# Fitting a helical minibinder to a DsbA family protein

How do you cover a surface that is greasy in one place and charged right beside it? Nonpolar patches call for side chains of complementary shape, while charged groups need a partner or continued access to water. That is the problem posed by our target, a DsbA family protein from Gammaproteobacteria. The structures, and every shift in binding we discuss, come from computation and have not been confirmed by measurement.

Here is the target: MLRFTLLLLISLFGINTHAADLKQSKSNFIEGKHYQALEAPLINMGAPVVEFMYYGCRACFQLVPAVAEWSHTKKIDVLLVPVHSESAMVEEARLFHTFDVMGVLGKMYEEGFIIVQTDKSKLQGTDRVNSFLDKNGVDKEKFWTVWKSQEVNQRLAGSAALTRQAKIIKTPTFVVHGTYKVDVESLGSVEELFELLNYLVAMQPKSAPVLLKKPG

And here is the starting binder, with 67 residues and four helices: SKIYKEMDEALELAYDAKDEKDKEKYAKEYRKLFKEVKEDFKKNGLKSKFSSFLKEIQSDSSLDFLK

Here is the predicted structure of the unmutated complex.
């Protein structure tokens, strides 16, 4: 009788509390080793998971298929934030924000890594960037208008502030619920990374997934 | 593990290529390998044969400019 009651509770929790099961099943994760709480939590991010990346990050690029598959399968949104300061890696972040404002980031996300990692010019040559845009069917006049826009400048100020607030010194870095910063180097596999992300998402399930998609 | 080393090599060869033809050749090689990884994740999910090699994917720890 007690064994059947436990099975029914586990089944109900498995269906309706999927996040709670993940939290319990992977308790070998250690705060201070695999993740740490941010001193200044990120608020109002609009997604349960934030990935800090930049187009020059080889590890970020190699991880793209795994993050995409995990996010799709688990129905967990990942917000991408380009890492930069006011003076360093600004062009890479501006490229990211420009594609996002234009609504072509999905098509151009992988291509942004390729152009930055294969091109010594660091986006300095307008003719080279224009050739890249043409090859990818991106409207050049609209691109350069958005590139110079106040909206992109405000996005750059925002991503620089987030980079500082989260004290990002490595990429990729994941922050869950604006609170838990993950150390990817503490983990031995992509599977362990996503087990940890599942575990951390489960710790605060009411604060993220529902808010992101219902208001539309 | 070997696919991620091949992908890194393709990017390095493209970066260092002296002419545009070789640069595009190596970028095309990278896209081919990357597509193979993507398709394996779509087919096998997180049980992909490429899922267990994260420790060969190093974090970029050279962000000292953020100090």
């Amino acid at each position: 009788m007690l064994r059947f009651t436990l099975l029914l509770l586990i089944s109900l929790f498995g269906i309706n509390t999927h996040a709670a099961d993940l939290k319990q099943s992977k308790s070998n994760f250690i705060e201070g080793k695999h993740y740490q709480a941010l001193e200044a939590p990120l608020i109002n991010m609009g997604a349960p998971v934030v990935e800090f990346m930049y187009y020059g990050c080889r590890a970020c690029f190699q991880l793209v298929p795994a993050v995409a598959e995990w996010s799709h399968t688990k129905k967990i949104d990942v917000l991408l934030v380009p890492v930069h300061s006011e003076s360093a890696m600004v062009e890479e972040a501006r490229l990211f924000h420009t594609f996002d404002v234009m609504g072509v980031l999905g098509k151009m996300y992988e291509e942004g890594f390729i152009i930055v990692q294969t091109d010594k010019s660091k986006l300095q040559g307008t003719d080279r960037v224009n050739s890249f845009l043409d090859k990818n069917g991106v409207d050049k006049e609209k691109f350069w208008t958005v590139w110079k826009s106040q909206e992109v400048n405000q996005r750059l100020a925002g991503s620089a502030a987030l980079t500082r607030q989260a004290k990002i010194i490595k990429t990729p870095t994941f922050v869950v619920h604006g609170t838990y910063k993950v150390d990817v180097e503490s983990l031995g596999s992509v599977e362990e990374l996503f087990e940890l992300l599942n575990y951390l998402v489960a710790m605060q399930p009411k604060s993220a997934p529902v808010l992101l998609k219902k208001p539309g | 593990s070997k696919i991620y080393k091949e992908m890194d090599e393709a990017l390095e060869l493209a970066y260092d290529a002296k002419d545009e033809k070789d640069k595009e050749k190596y970028a095309k090689e990278y896209r081919k390998l990357f597509k193979e990884v993507k398709e394996d994740f779509k087919k096998n999910g997180l049980k992909s044969k490429f899922s267990s090699f994260l420790k060969e994917i190093q974090s970029d720890s050279s962000l000292d400019f953020l100090k």

Each design is made from the best design so far and compared with it.

## Y15K + F34I + L54Q + F65L

With Y15K + F34I + L54Q + F65L, we have a poorer predicted binder than the start. Binder Y15, in helix 1, lies against target T118, D119 and K120; lysine only grazes that region. In helix 2, isoleucine keeps target F61 and P65 but loses V64 and E110. Glutamine in helix 3 gives up target V184, S189 and V190, and leucine in helix 4 retains only target A88. Lost packing is a plausible cause, though we cannot single out one mutation.

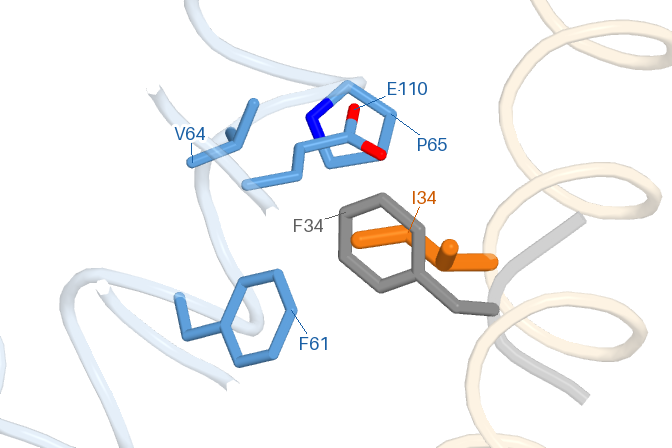
F34I beside target F61, V64, P65 and E110, with the old side chain gray, the new one orange and target residues blue. Each close-up shows one of several predicted models, with close polar atoms joined by dashes; a bond that most other predictions lack is treated as absent in the text.

## Y15F

With Y15F in place, the target is predicted to be engaged about as well as before. Removing the hydroxyl leaves the ring only brushing target Q117 and T118. Binder D16 loses its salt bridge to target K120, while binder E20 and E24 find target K122. These changes may offset each other. We keep the starting sequence.

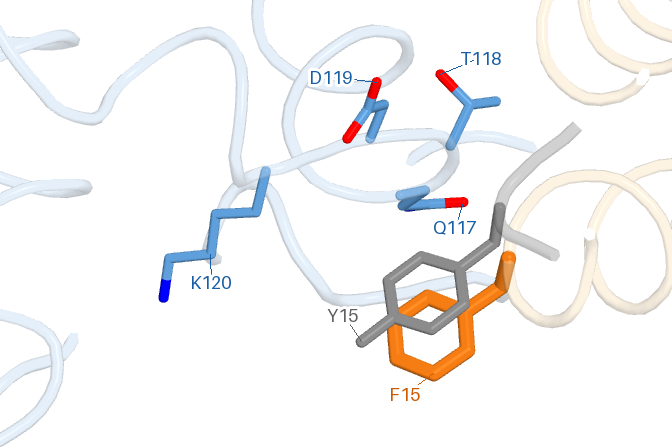
Y15F with target Q117, T118, D119 and K120.

## R31I + F34N + G45Y + D60M

For the R31I + F34N + G45Y + D60M variant, modelled binding is far worse. No reliable pose emerges, so we can only ask what is removed. Binder R31 pairs with target E111, binder F34 covers the patch around target F61, and binder loop residue D60 hydrogen bonds to target Y54. Binder G45, near target E69, may give its loop flexibility. Any of these losses could contribute.

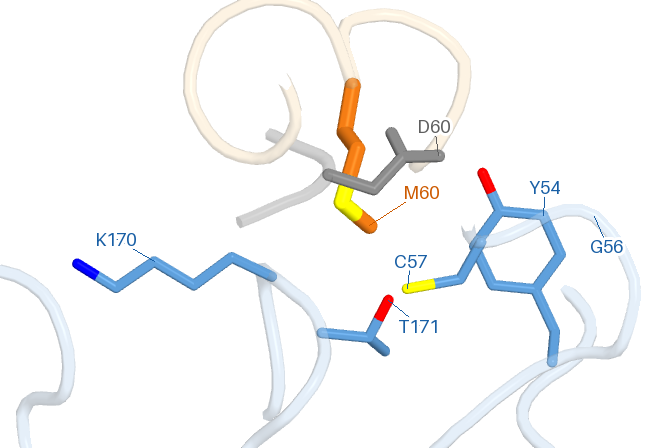
D60M with target Y54, G56, C57, K170 and T171.

## Y4A + K23R + E24D + K55H

Carrying Y4A + K23R + E24D + K55H, the binder is expected to bind no differently. Alanine in helix 1 gives up target Q62. In helix 2, arginine trades a hydrogen bond to the backbone of target T118 for a salt bridge with D119, but approaches the like charge of K135. Aspartate preserves the bridge to target K135, and histidine in helix 3 stays marginal. Gains and losses may cancel, and nothing carries forward.

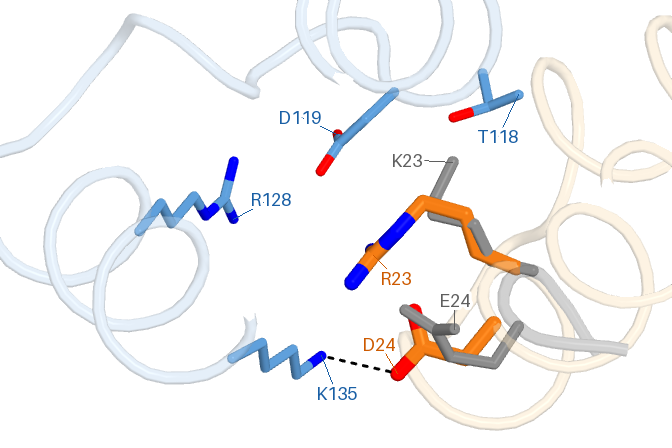
K23R and E24D with target T118, D119, R128 and K135.

## E12P + D16L + Q58H + D60F

E12P + D16L + Q58H + D60F gives a much poorer predicted binder. Helix 1 loses its salt bridges from E12 to target R58 and from D16 to target K120. In the binder's loop, histidine finds no steady partner, and phenylalanine cannot replace the hydrogen bond to target Y54. Proline also lacks the backbone NH a helix needs, so the cost may be structural as well as electrostatic.

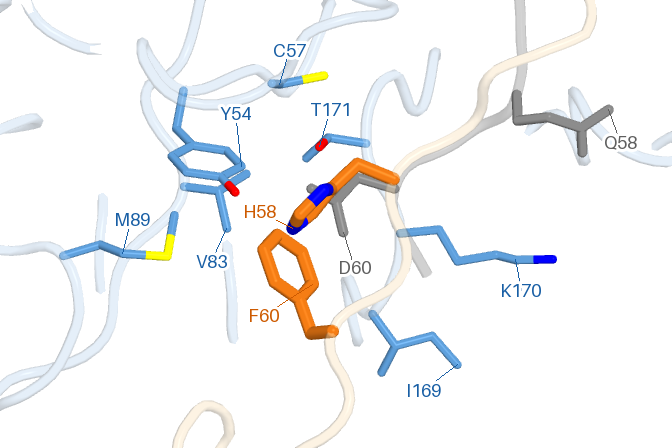
D60F and Q58H, with the old binder laid onto the new pose, near target Y54, M89, K170 and T171.

## K67R

With K67R in place, predicted binding stays about the same. This is the binder's C-terminal residue, and neither lysine nor arginine holds a steady contact here. Exchanging one exposed positive charge for another presumably changes little, and lysine stays.

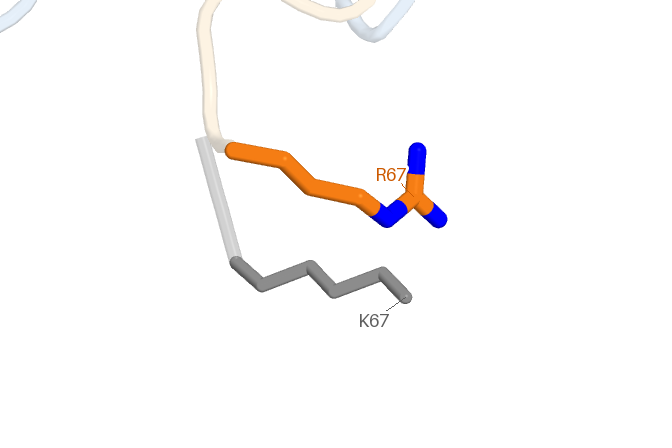
K67R, with the old binder laid onto the new pose and no target residue close enough to draw.

## A14P + F34A + G45N + L54T

For A14P + F34A + G45N + L54T, the interface is predicted to bind far worse. There is no trustworthy pose to inspect. Proline enters helix 1 where alanine meets target T118, and the loop glycine is replaced. Alanine removes the ring covering target F61, V64 and P65, while threonine offers target V184 and V190 a smaller, more polar partner. Both the fold and the packing may suffer.

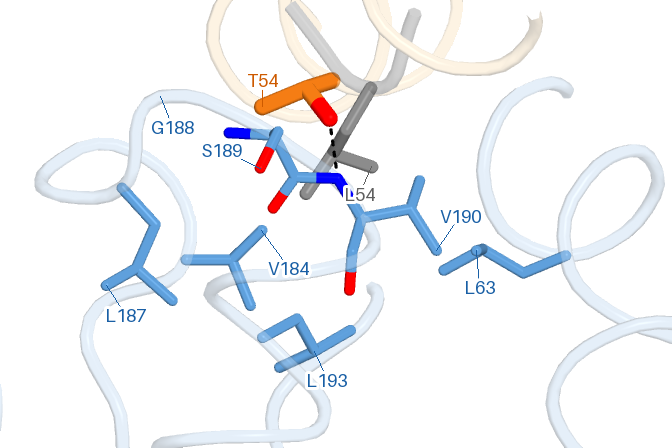
L54T among target residues including V184, L187, S189 and V190.

## Y30F

Carrying Y30F, the binder is predicted to be stronger. The tyrosine in helix 2 rests against target F61; phenylalanine keeps that contact and adds target I114. Binder L54 also reaches target L187. Only a hydroxyl has gone, which suggests that this nonpolar spot prefers a ring with no polar group to bury. This becomes the best design so far.

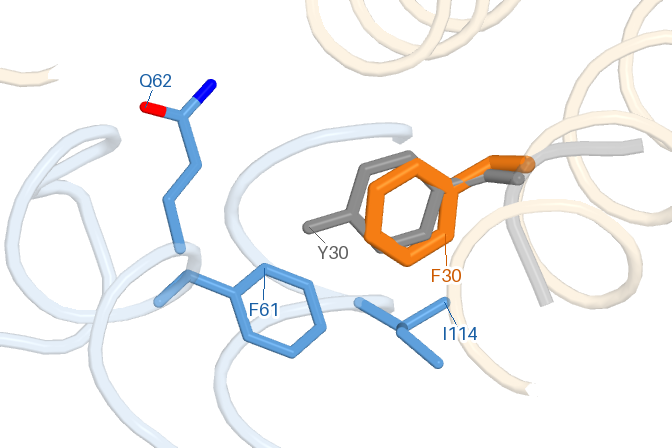
Y30F with target F61, Q62 and I114.

## E12D + A27L + L46I + F50Y

E12D + A27L + L46I + F50Y, added to Y30F, gives a better predicted binder. In the Y30F model, binder E12 only skims target R58, whereas the shorter aspartate forms a salt bridge. Leucine in helix 2 reaches target I114, which alanine cannot. The loop isoleucine keeps target F194 and exchanges W70 for E191, and its neighbour, binder K47, now pairs with target E191. Neither ring at binder position 50 has a steady contact.

Added packing and charge pairing probably outweigh losses such as the bridge from binder D16 to target K120. We cannot divide the credit, and all four mutations carry forward.

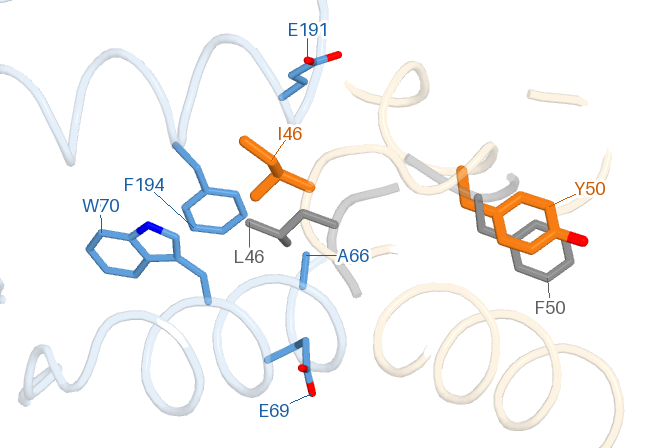
L46I and F50Y with target A66, E69, W70, E191 and F194.

## D12P

With D12P in place, the target is predicted to be engaged worse than by the best design so far. The salt bridge to target R58 disappears, as do a hydrogen bond from binder D8 and packing from binder L11 to that same arginine. This time proline is the only mutation, so position 12 matters, although we cannot separate the lost charge from a disturbed helix. Aspartate stays.

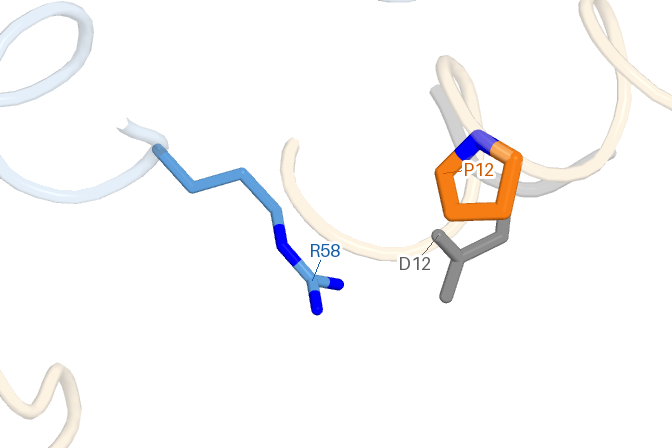
D12P beside target R58.

## K67R

For K67R on this newer background, modelled binding is no different. The binder's terminal lysine now touches target I169, and arginine lets that contact go. A chain end is often mobile, so the contact may be worth little. We keep lysine.

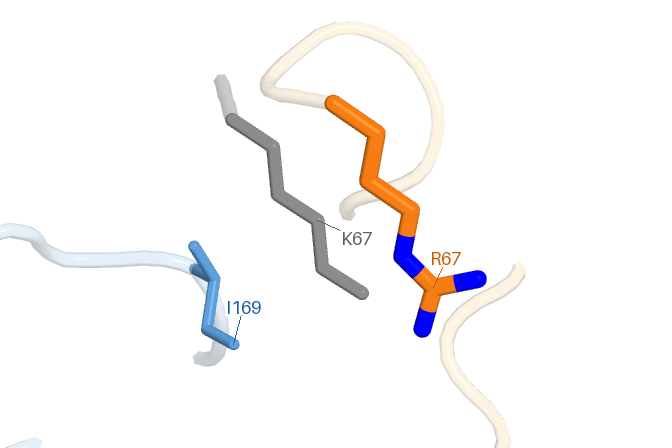
K67R beside target I169.

## L63R

Carrying L63R, the binder is expected to be about as strong as before. The leucine in helix 4 nestles against target Y54, M89, K170 and T171, while arginine only grazes I169. You might expect a penalty, and the contacts do not explain its absence. Perhaps this helix contributes little. The mutation is not kept.

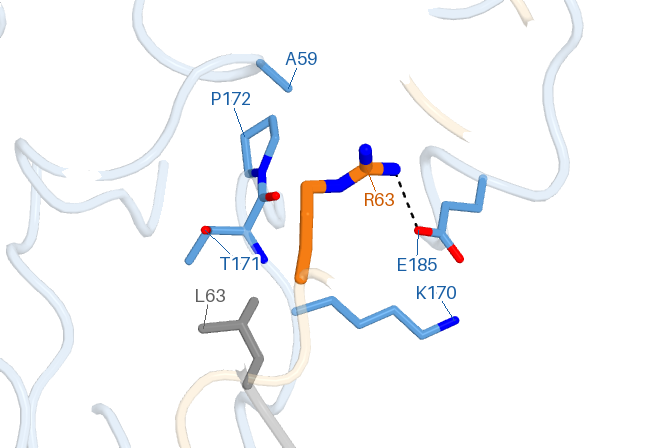
L63R, with the old binder laid onto the new pose, near target A59, K170, T171, P172 and E185.

## D60N

D60N leaves predicted binding on par with the best design so far. The loop aspartate is by now only lightly touching target Y54, and asparagine makes similarly faint contacts there and with target I169, K170 and T171. The charge seems dispensable, but removing it brings no gain, so aspartate remains.

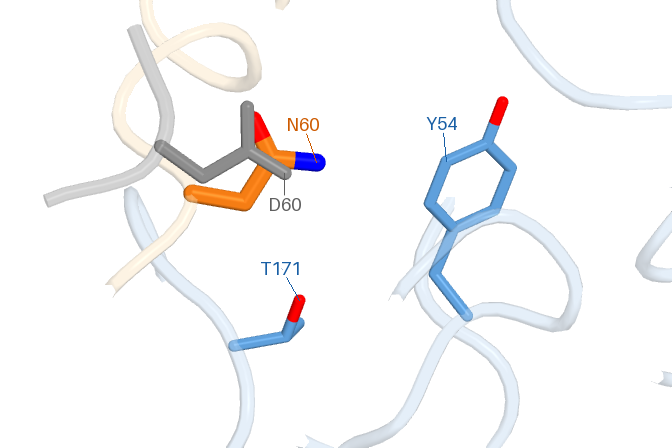
D60N with target Y54 and T171.

## Y15F

With Y15F on the current background, the target is predicted to be engaged equally well. Phenylalanine keeps tyrosine's contacts with target T118 and K120 and adds D119. Compare binder position 30: there, removing a hydroxyl helps the prediction, but at this more polar edge it seems not to matter. Tyrosine stays.

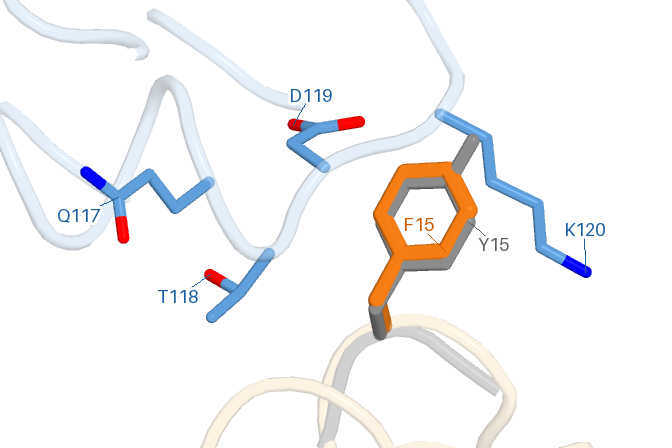
Y15F beside target Q117, T118, D119 and K120.

## Y15W + L27S + Y50V + F65W

For the Y15W + L27S + Y50V + F65W variant, computed binding is far worse. Tryptophan in helix 1 leaves target T118 and K120 for Q117, and serine in helix 2 loses target I114. Salt bridges from binder E20 to target K135 and binder K47 to target E191 also go. Valine does reach target V190, and tryptophan in helix 4 adds target V83 and H84, but these gains apparently fail to compensate. The cause may lie in several places.

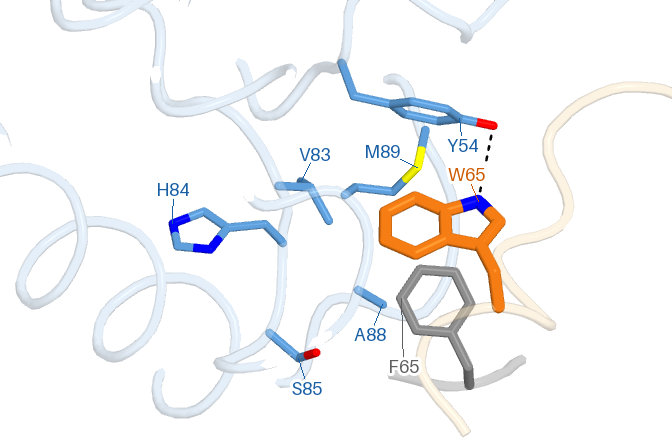
F65W with target Y54, V83, H84, S85, A88 and M89.

## S62G

Carrying S62G, the binder is predicted to be neither stronger nor weaker. Neither residue at this helix 4 position holds on to the target. Glycine can loosen a helix, but no cost shows here, and serine stays.

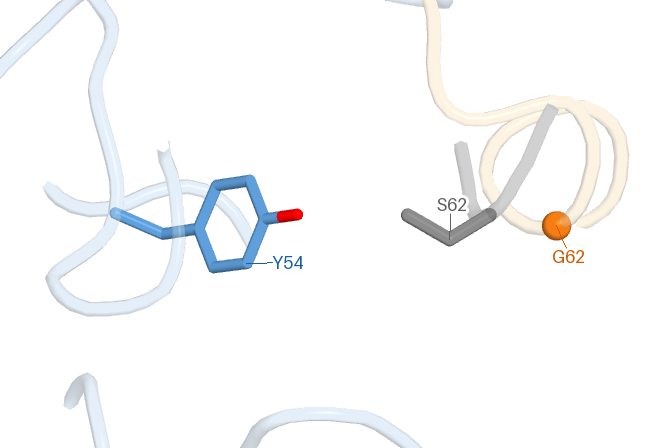
S62G near target Y54.

## Y4F

Y4F is predicted to perform on par with the best design so far. The ring in helix 1 still lies against target Q62, although a hydrogen bond involving the backbone is lost. That bond seems to add little, consistent with alanine being tolerated here in an earlier combination. We retain tyrosine.

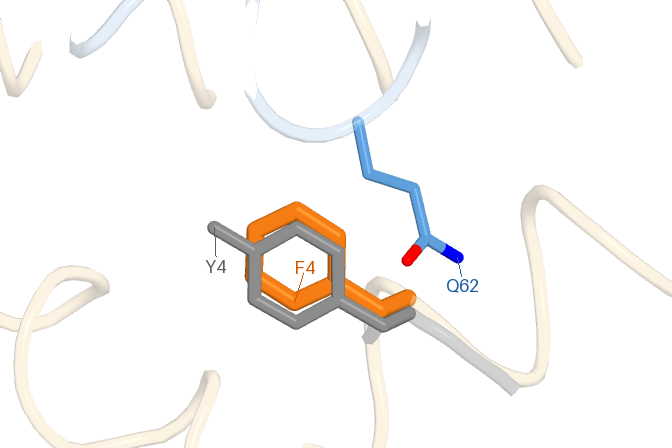
Y4F beside target Q62.

## F41Y + L54V + Q58R + L63E

With F41Y + L54V + Q58R + L63E in place, the target is predicted to be engaged about as well as before. Tyrosine in helix 2 exchanges target V190 for P65. Valine in helix 3 loses target V184 but keeps S189 and V190, so a smaller nonpolar residue may suffice. The loop arginine stays peripheral, and glutamate in helix 4 makes no steady contact, echoing the tolerance of L63R. None is adopted.

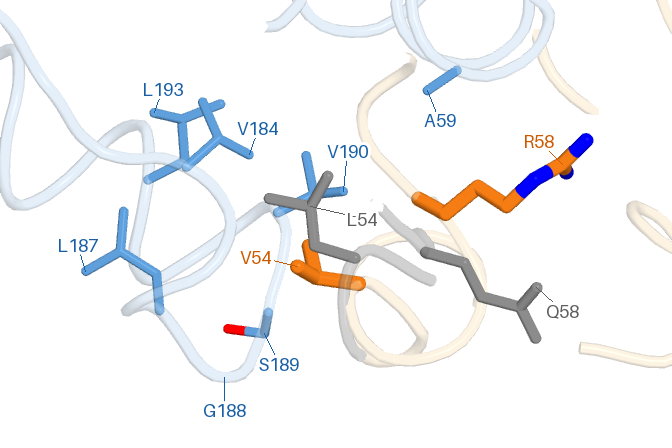
L54V and Q58R with target residues including A59, V184, S189 and V190.

## The resulting binder

The best design overall carries E12D + A27L + Y30F + L46I + F50Y. It is predicted to bind far better than the start, with a confidently modelled interface.

Its sequence is: SKIYKEMDEALDLAYDAKDEKDKEKYLKEFRKLFKEVKEDFKKNGIKSKYSSFLKEIQSDSSLDFLK

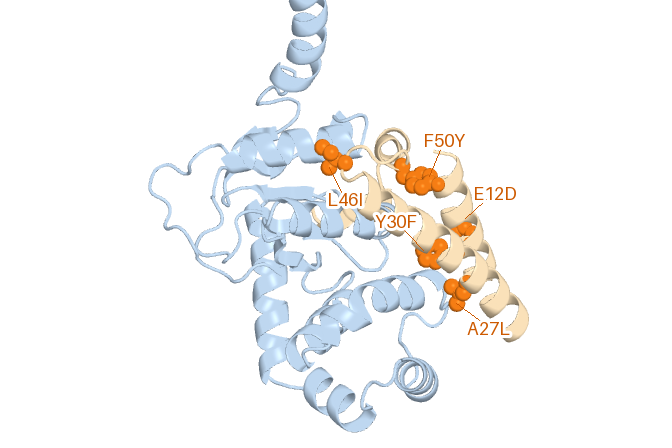
The whole final complex, with the target pale blue, the binder pale orange and side chains that differ from the start as orange spheres.

## What this target wants

The predictions favor nonpolar cover over target F61, V64, P65 and I114, supplied by binder L27, F30 and F34. The evidence is cleanest for phenylalanine at position 30. Every design replacing F34 fares worse, though always alongside other mutations. A further patch, around target V190 and F194, is met by binder F41, I46 and L54. At position 54, valine is tolerated, while polar replacements appear only in poorer designs.

Around these patches, the models favor complementary charges: binder D8 and D12 for target R58, binder E20 and E24 for target K135, and binder R31, K38 and K47 for target E111, E110 and E191, respectively. Most of these pairs are not tested individually. Tyrosine or phenylalanine serves at binder position 15, and there is latitude at positions 4, 62, 63 and 67.

The predictions argue against proline within helix 1, a hydroxyl on the ring at position 30, and combinations that shrink or polarize the side chains covering the target's nonpolar patches.